# Shaping a minibinder against a Bacillus YkoP-like protein

The starting design was a 65-residue, four-helix minibinder set against a YkoP-like domain-containing protein from Bacillus.

Target: MIIRIWLIYLWDFLDPVYYCCTRLFHLKLEEKYSVFRVRKTKYRGPDIILSDGSSLKKNDIVIKIHLHNSRLLKQLVHIKSPVSRGRALIRIVGESMPCLALHLEKHPDNDLIKGVIGITMINKGYQILGFERHPLTHRGYILLKQLMQAPIYFLSQPKAKWKDLKDAAPAYLVMTKQQLAAKYRQSLLQQ

Starting design: DDDFLDLFDDDDDDEEFREVKRLLKKFIKSIGGNPEKIFILFMLLADMDKEEMIRALKILLKAMQ

Backbone model:
Amino acid sequence: MIIRIWLIYLWDFLDPVYYCCTRLFHLKLEEKYSVFRVRKTKYRGPDIILSDGSSLKKNDIVIKIHLHNSRLLKQLVHIKSPVSRGRALIRIVGESMPCLALHLEKHPDNDLIKGVIGITMINKGYQILGFERHPLTHRGYILLKQLMQAPIYFLSQPKAKWKDLKDAAPAYLVMTKQQLAAKYRQSLLQQ
Amino acid sequence: DDDFLDLFDDDDDDEEFREVKRLLKKFIKSIGGNPEKIFILFMLLADMDKEEMIRALKILLKAMQ
């Protein structure tokens, strides 16, 4: 509890530097901030064949998504069970998905944008949200990201083990703009 | 520790990843390997992509001059 509160405080202190470095924009809907921070960018990874038969190719225009870590941690800090915490994470992110869908729908460059993409260590629950997972394959980069995650991972989880961190691998989470609209546009229209 | 970065060397390393490693080595050396500062750095970089990490490390290195 106290260690997690210190992590939240430290993350809030670092946040202005984080925005400057990442050039992210924090999405909101009706004056309420979502858990998403985004940036339009070019996809720089290997060609990916998506589940709907379309492809994501190098230099395609995408919306890169990041989760707002301190906002999420504040909502999850009191949950001790890993299963309950995972369920809460998926629910909180799901509540923000319509905001992301609306942002893309109304984006001035909508015609150019192929979809949304994130890079994350999340390996469960993404399918419920509508994302598909494409693992990274660059071994050196994977190892470096795993080491960068280690301090937060061990401080935020009382019984974390090195094996759990090594088994967690970063991956692309992807949705096309069509998939995003199809899944979350109904909730917007029913308002 | 600077020497551990050699563990991430790969024949398939792209230009961006090589630049990340170069800047990271330079920054860690500039902070004297201080573990508290490395912890903070890793917390900042943990969910950044290569482009974002390059930008962050360049900004941090410039700020230390």

The binder's first three helices covered a hydrophobic target surface including Trp11, Leu144, Leu147 and Met148, while its acidic Asp49, Glu51 and Glu52 faced the target's basic patch at Arg39 and Lys64. All structures and outcomes were computed, not measured, and real binding may differ.

Each trial was compared with the best design so far, the reference. Changed residues belong to the binder, and their contact partners to the target.

## 1. Positions 13 and 17

Histidine was put in place of Asp13, which hydrogen-bonded to target His138, and glutamine in place of Phe17, which lay against His138, Gly140, Tyr141 and Leu144. The predicted effect was strongly negative. No reliable complex emerged, perhaps because glutamine could not replace the ring's broad hydrophobic contact.

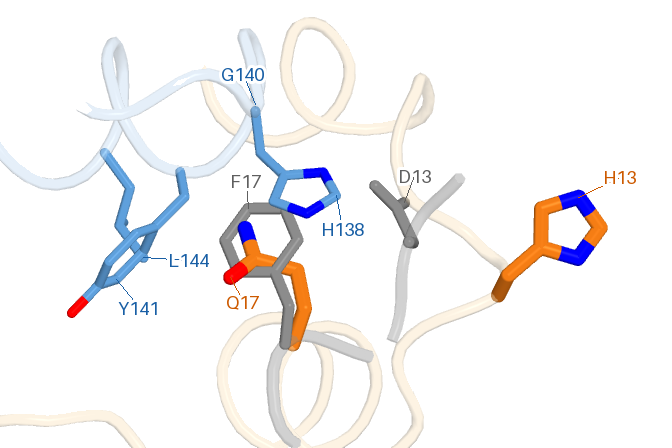
Glutamine and histidine (orange) in place of Phe17 and Asp13 (gray), with target His138, Tyr141 and Leu144 (blue). Throughout, dashed lines are the polar contacts of just the one model drawn; a bond that most other predictions lack is treated as absent in the text.

## 2. Positions 44 and 49

Arginine went in place of Leu44, which touched target Val17 and Tyr18, and alanine in place of Asp49, salt-bridged to Arg39 and Lys64. This variant was predicted to bind far worse and could not be placed confidently. Burying a charge or losing the bridges could explain this.

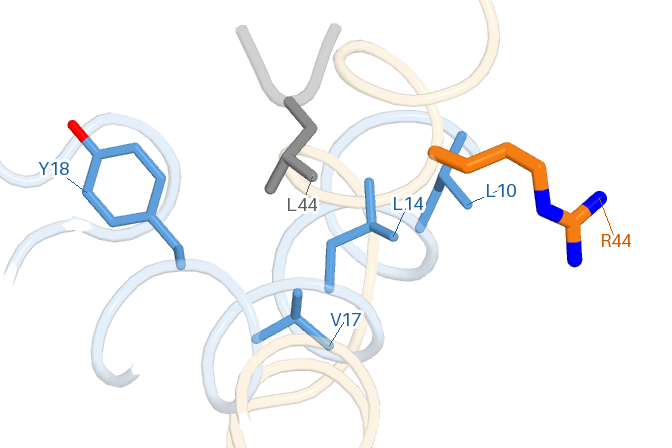
Arginine in place of Leu44, overlaid on the reference pose near target Val17 and Tyr18.

## 3. Positions 53 and 55

This trial put glutamate in place of Met53, which touched target Met148, and tyrosine in place of Arg55, which contacted Cys21 close to Arg23 and Arg39. The design was predicted to bind better and became the reference. Glu53 kept the Met148 contact, hydrogen-bonded to Tyr141 and formed a salt bridge with Lys145, while Tyr55 lay against Cys21, Thr22 and Arg23. Both the new ion pair and relief of repulsion between arginines may have helped.

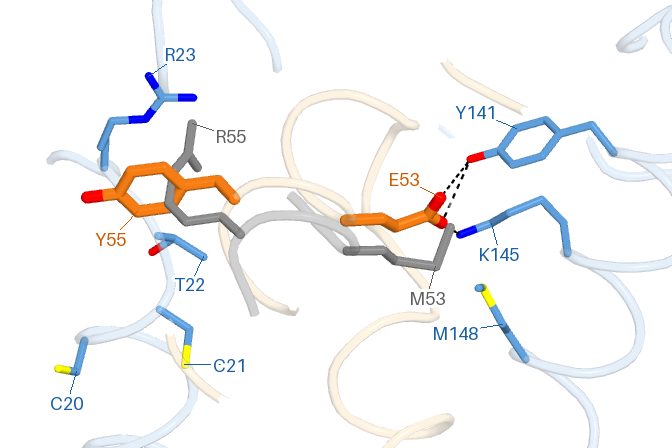
Glutamate and tyrosine in place of Met53 and Arg55, with target Arg23, Tyr141 and Lys145.

## 4. Positions 9 and 59

Glutamate went in place of Asp9, which lacked a steady partner, and glutamine in place of Ile59, which touched target Cys21. Predicted binding was essentially unchanged, and the reference stayed. Glu9 remained free and Gln59 still met Cys21, suggesting some tolerance at both sites.

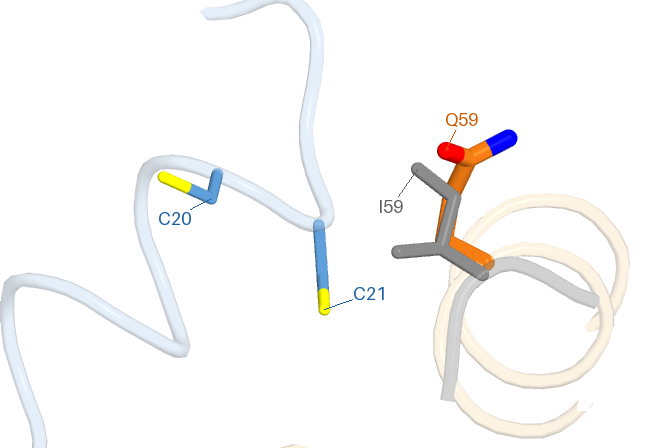
Glutamine in place of Ile59, beside target Cys20 and Cys21.

## 5. Positions 43 and 48

Valine stood in place of Met43, which touched target Leu10, Trp11 and Pro151, and glutamate in place of Met48, which rested on Tyr18. The predicted effect was large and negative. Val43 no longer reached Leu10, and Glu48 hydrogen-bonded to Tyr18 and His66 while binder Asp47 lost Tyr18. The new bonds probably could not repay the lost packing.

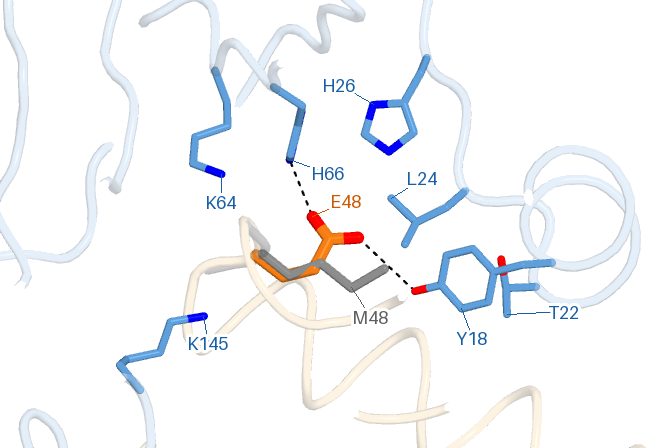
Glutamate in place of Met48, near target Tyr18 and His66.

## 6. Positions 16, 44, 45 and 52

The changes were valine in place of Glu16 (paired with target Arg44), phenylalanine in place of Leu44 (on Tyr18), arginine in place of Leu45 (on Met148) and asparagine in place of Glu52 (bridging Arg39 and Lys64). Binding was predicted to be far worse, with no dependable pose. Both hydrophobic packing and charge pairing may have suffered.

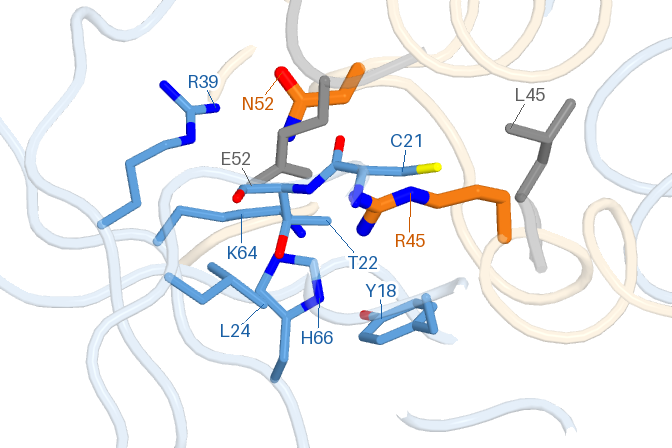
Asparagine and arginine in place of Glu52 and Leu45, overlaid on the reference pose with target Tyr18, Arg39 and Lys64.

## 7. Positions 52 and 53

Glycine in place of Glu52 and tryptophan in place of Glu53 altered residues paired with target Arg39, Lys64 and Lys145. The variant was predicted to bind much worse. Trp53 spread over Tyr141, Leu144, Lys145 and Met148, but Gly52 only grazed the target. Extra packing apparently could not replace the salt bridges.

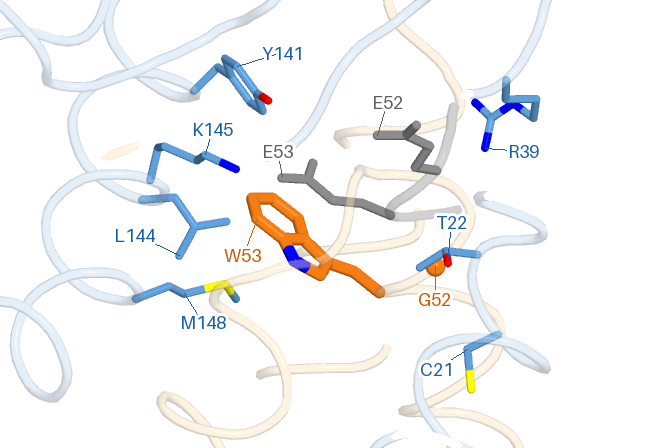
Glycine and tryptophan in place of Glu52 and Glu53, with target Arg39, Tyr141 and Lys145.

## 8. Positions 47 and 52

Proline went in place of Asp47, hydrogen-bonded to target Tyr18 and His66, and leucine in place of the salt-bridging Glu52. A strongly negative effect was predicted. Pro47 still touched Tyr18, and Leu52 met Thr22, Phe25, His26 and Arg39, but neither side chain could form the polar bonds this region seemed to favor.

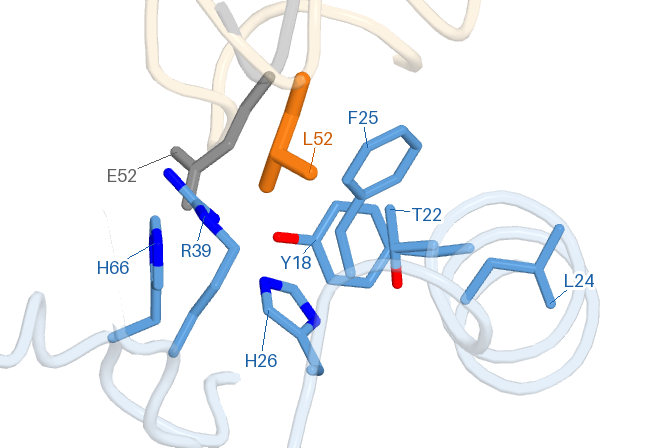
Leucine in place of Glu52, among target Thr22, Phe25, His26 and Arg39.

## 9. Positions 14, 50, 53 and 59

This variant carried threonine in place of Asp14 (on target His138), glutamine in place of both Lys50 (on Tyr141) and Glu53 (paired with Lys145), and lysine in place of Ile59 (on Cys21). It was predicted to bind worse. Lys59 hydrogen-bonded to the backbone of Cys20, but neutral Gln53 lost the bonds to Tyr141 and Lys145, a plausible cause.

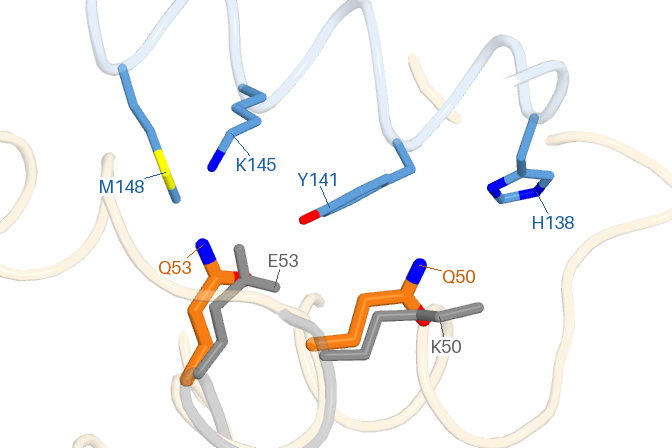
Glutamines in place of Lys50 and Glu53, near target Tyr141, Lys145 and Met148.

## 10. Positions 7, 39, 42 and 52

Isoleucine in place of binder Leu7 (no steady partner) accompanied tyrosine in place of Phe39 (on target Pro151 and Leu155), glutamate in place of Phe42 (on Leu147, Met148 and Pro151) and aspartate in place of Glu52 (bridging Arg39 and Lys64). Predicted binding was far worse, and the pose was uncertain. A carboxylate on the hydrophobic surface was one likely cost.

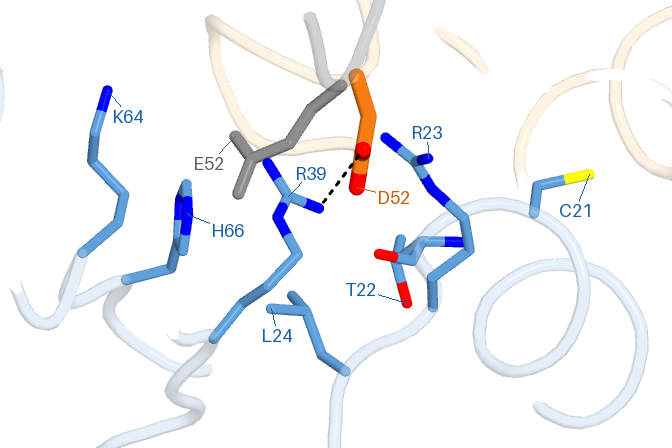
Aspartate in place of Glu52, with target Arg39, Lys64 and His66.

## 11. Positions 42, 49, 51 and 56

Here tyrosine stood in place of Phe42 (on the surface around target Met148), glycine in place of Asp49 and aspartate in place of Glu51 (both paired with Arg39), and threonine in place of Ala56 (grazing Cys21). The predicted effect was sharply negative. Without a trustworthy pose, contacts could not identify the cause.

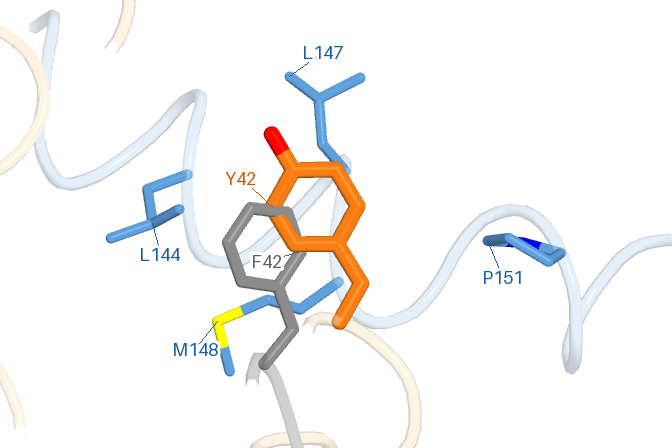
Tyrosine in place of Phe42, with target Leu147, Met148 and Pro151.

## 12. Positions 5, 10, 14 and 16

Isoleucine went in place of Leu5 and threonine in place of Asp10 (neither had a steady partner), with proline in place of Asp14 (on target His138) and aspartate in place of Glu16 (paired with Arg44). The predicted effect was positive, making this the reference. Thr10 hydrogen-bonded to His138, Pro14 rested against it and Ile5 brushed Leu144, while Asp16 lost the salt bridge. A stiffer, better anchored loop may have outweighed that loss.

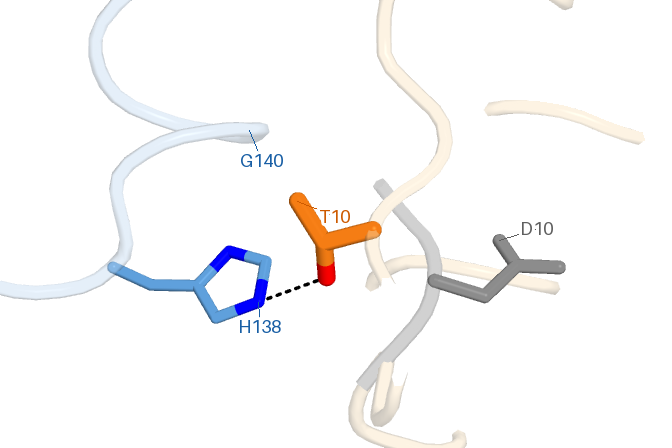
Threonine in place of Asp10, beside target His138 and Gly140.

## 13. Positions 12 and 53

Proline was put in place of Asp12, which grazed target His138, and threonine in place of Glu53, which engaged Tyr141, Lys145 and Met148. The design was predicted to bind far worse. Neither new residue held a contact, and binder Thr10 lost its hydrogen bond. Threonine probably lacked the necessary reach and charge, though proline may also have distorted the loop.

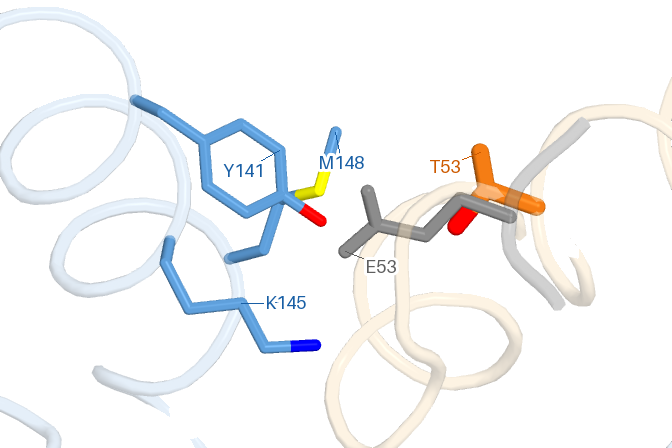
Threonine in place of Glu53, with target Tyr141, Lys145 and Met148.

## 14. Positions 8, 17, 43 and 51

The changes were methionine in place of Phe8 (on target Leu143, Leu144 and Leu147), glutamine in place of Phe17 (around Tyr141), valine in place of Met43 (around Trp11) and histidine in place of Glu51 (bonded to Thr41). Much worse binding was predicted, with no reliable placement. Weakening several hydrophobic anchors together was a likely reason.

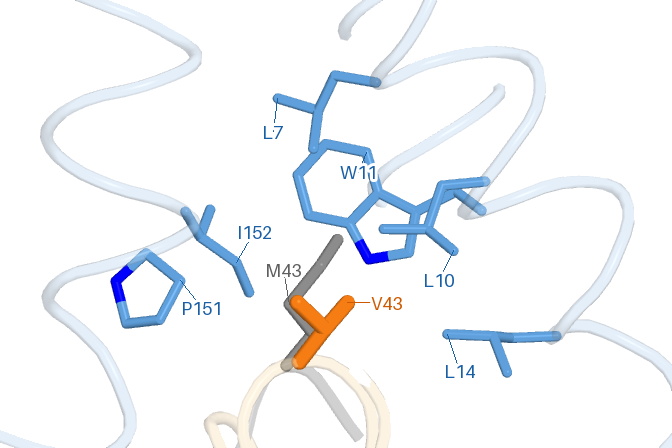
Valine in place of Met43, with target Leu10, Trp11, Pro151 and Ile152.

## 15. Positions 24, 42, 46 and 48

This trial combined isoleucine in place of binder Leu24 (on target Leu144), tyrosine in place of Phe42 (around Met148), aspartate in place of Ala46 (against Gln149) and serine in place of Met48 (on Tyr18). The predicted effect was strongly negative. No convincing pose formed, possibly because polar groups had entered closely packed sites.

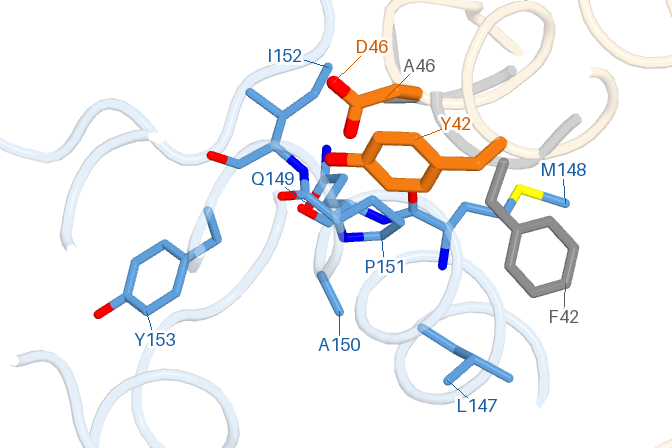
Aspartate and tyrosine in place of Ala46 and Phe42, overlaid on the reference pose near target Met148, Gln149 and Pro151.

## 16. Positions 10, 46, 50 and 56

Glutamine in place of Thr10 (bonded to target His138) came with leucine in place of Ala46 (against Gln149), tryptophan in place of Lys50 (on Tyr141) and arginine in place of Ala56 (grazing Cys21). The variant was predicted to bind far worse. Its position was unresolved, and larger side chains at the alanine sites may have crowded the interface.

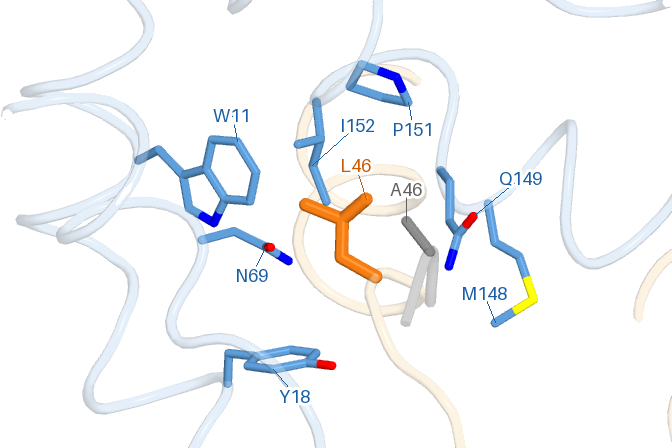
Leucine in place of Ala46, with target Trp11, Gln149 and Ile152.

## 17. Positions 5, 39, 40 and 61

Leucine went in place of both Ile5 (brushing target Leu144) and Ile40 (on Leu14), and isoleucine in place of both Phe39 (on Pro151 and Leu155) and Leu61 (no steady partner). The predicted effect was negative. Leu40 gained Leu10, but Ile39 lost Leu155, suggesting that the ring's reach mattered.

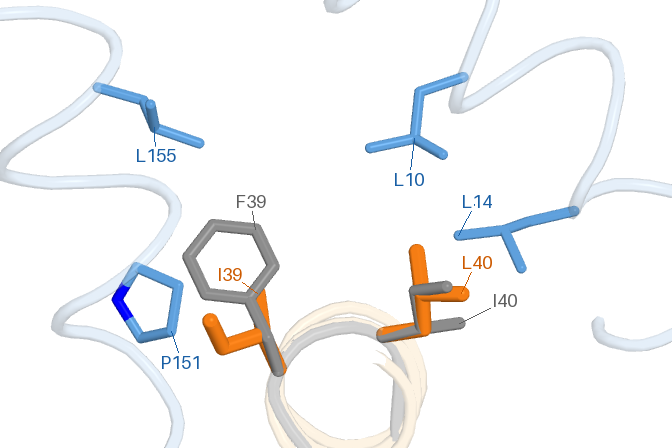
Isoleucine and leucine in place of Phe39 and Ile40, with target Leu10, Leu14, Pro151 and Leu155.

## The final design and the target's preferences

The best design came from trial 12 and retained the changes of trial 3. It was predicted to bind far better than the start, with a confidently modelled interface.

Final design: DDDFIDLFDTDDDPEDFREVKRLLKKFIKSIGGNPEKIFILFMLLADMDKEEEIYALKILLKAMQ

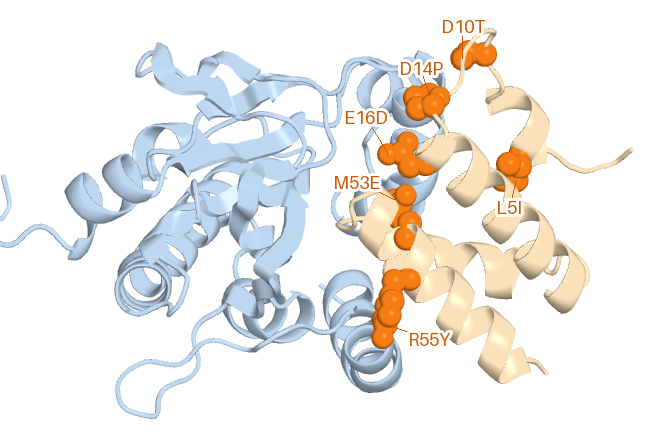
The final complex, with the target pale blue, the binder pale orange and side chains differing from the start as orange spheres.

Because changes always came in groups, preferences at single positions remain inferences. The predictions favored large hydrophobic side chains at binder Phe8, Phe17, Phe39, Phe42 and Met43, supported by Leu44, Leu45 and Met48, with a small residue at Ala46. They also favored binder acids at the polar sites: Asp47 at target Tyr18 and His66, Asp49 and Glu52 at Arg39 and Lys64, and Glu53 at Lys145. Uncharged Tyr55 suited the target's Arg23 region, and a loop carrying Thr10 and Pro14 suited its His138.

The predictions argued against shrinking the hydrophobic anchors or making them polar, enlarging Ala46, and shortening or neutralizing the binder's glutamates at positions 52 and 53.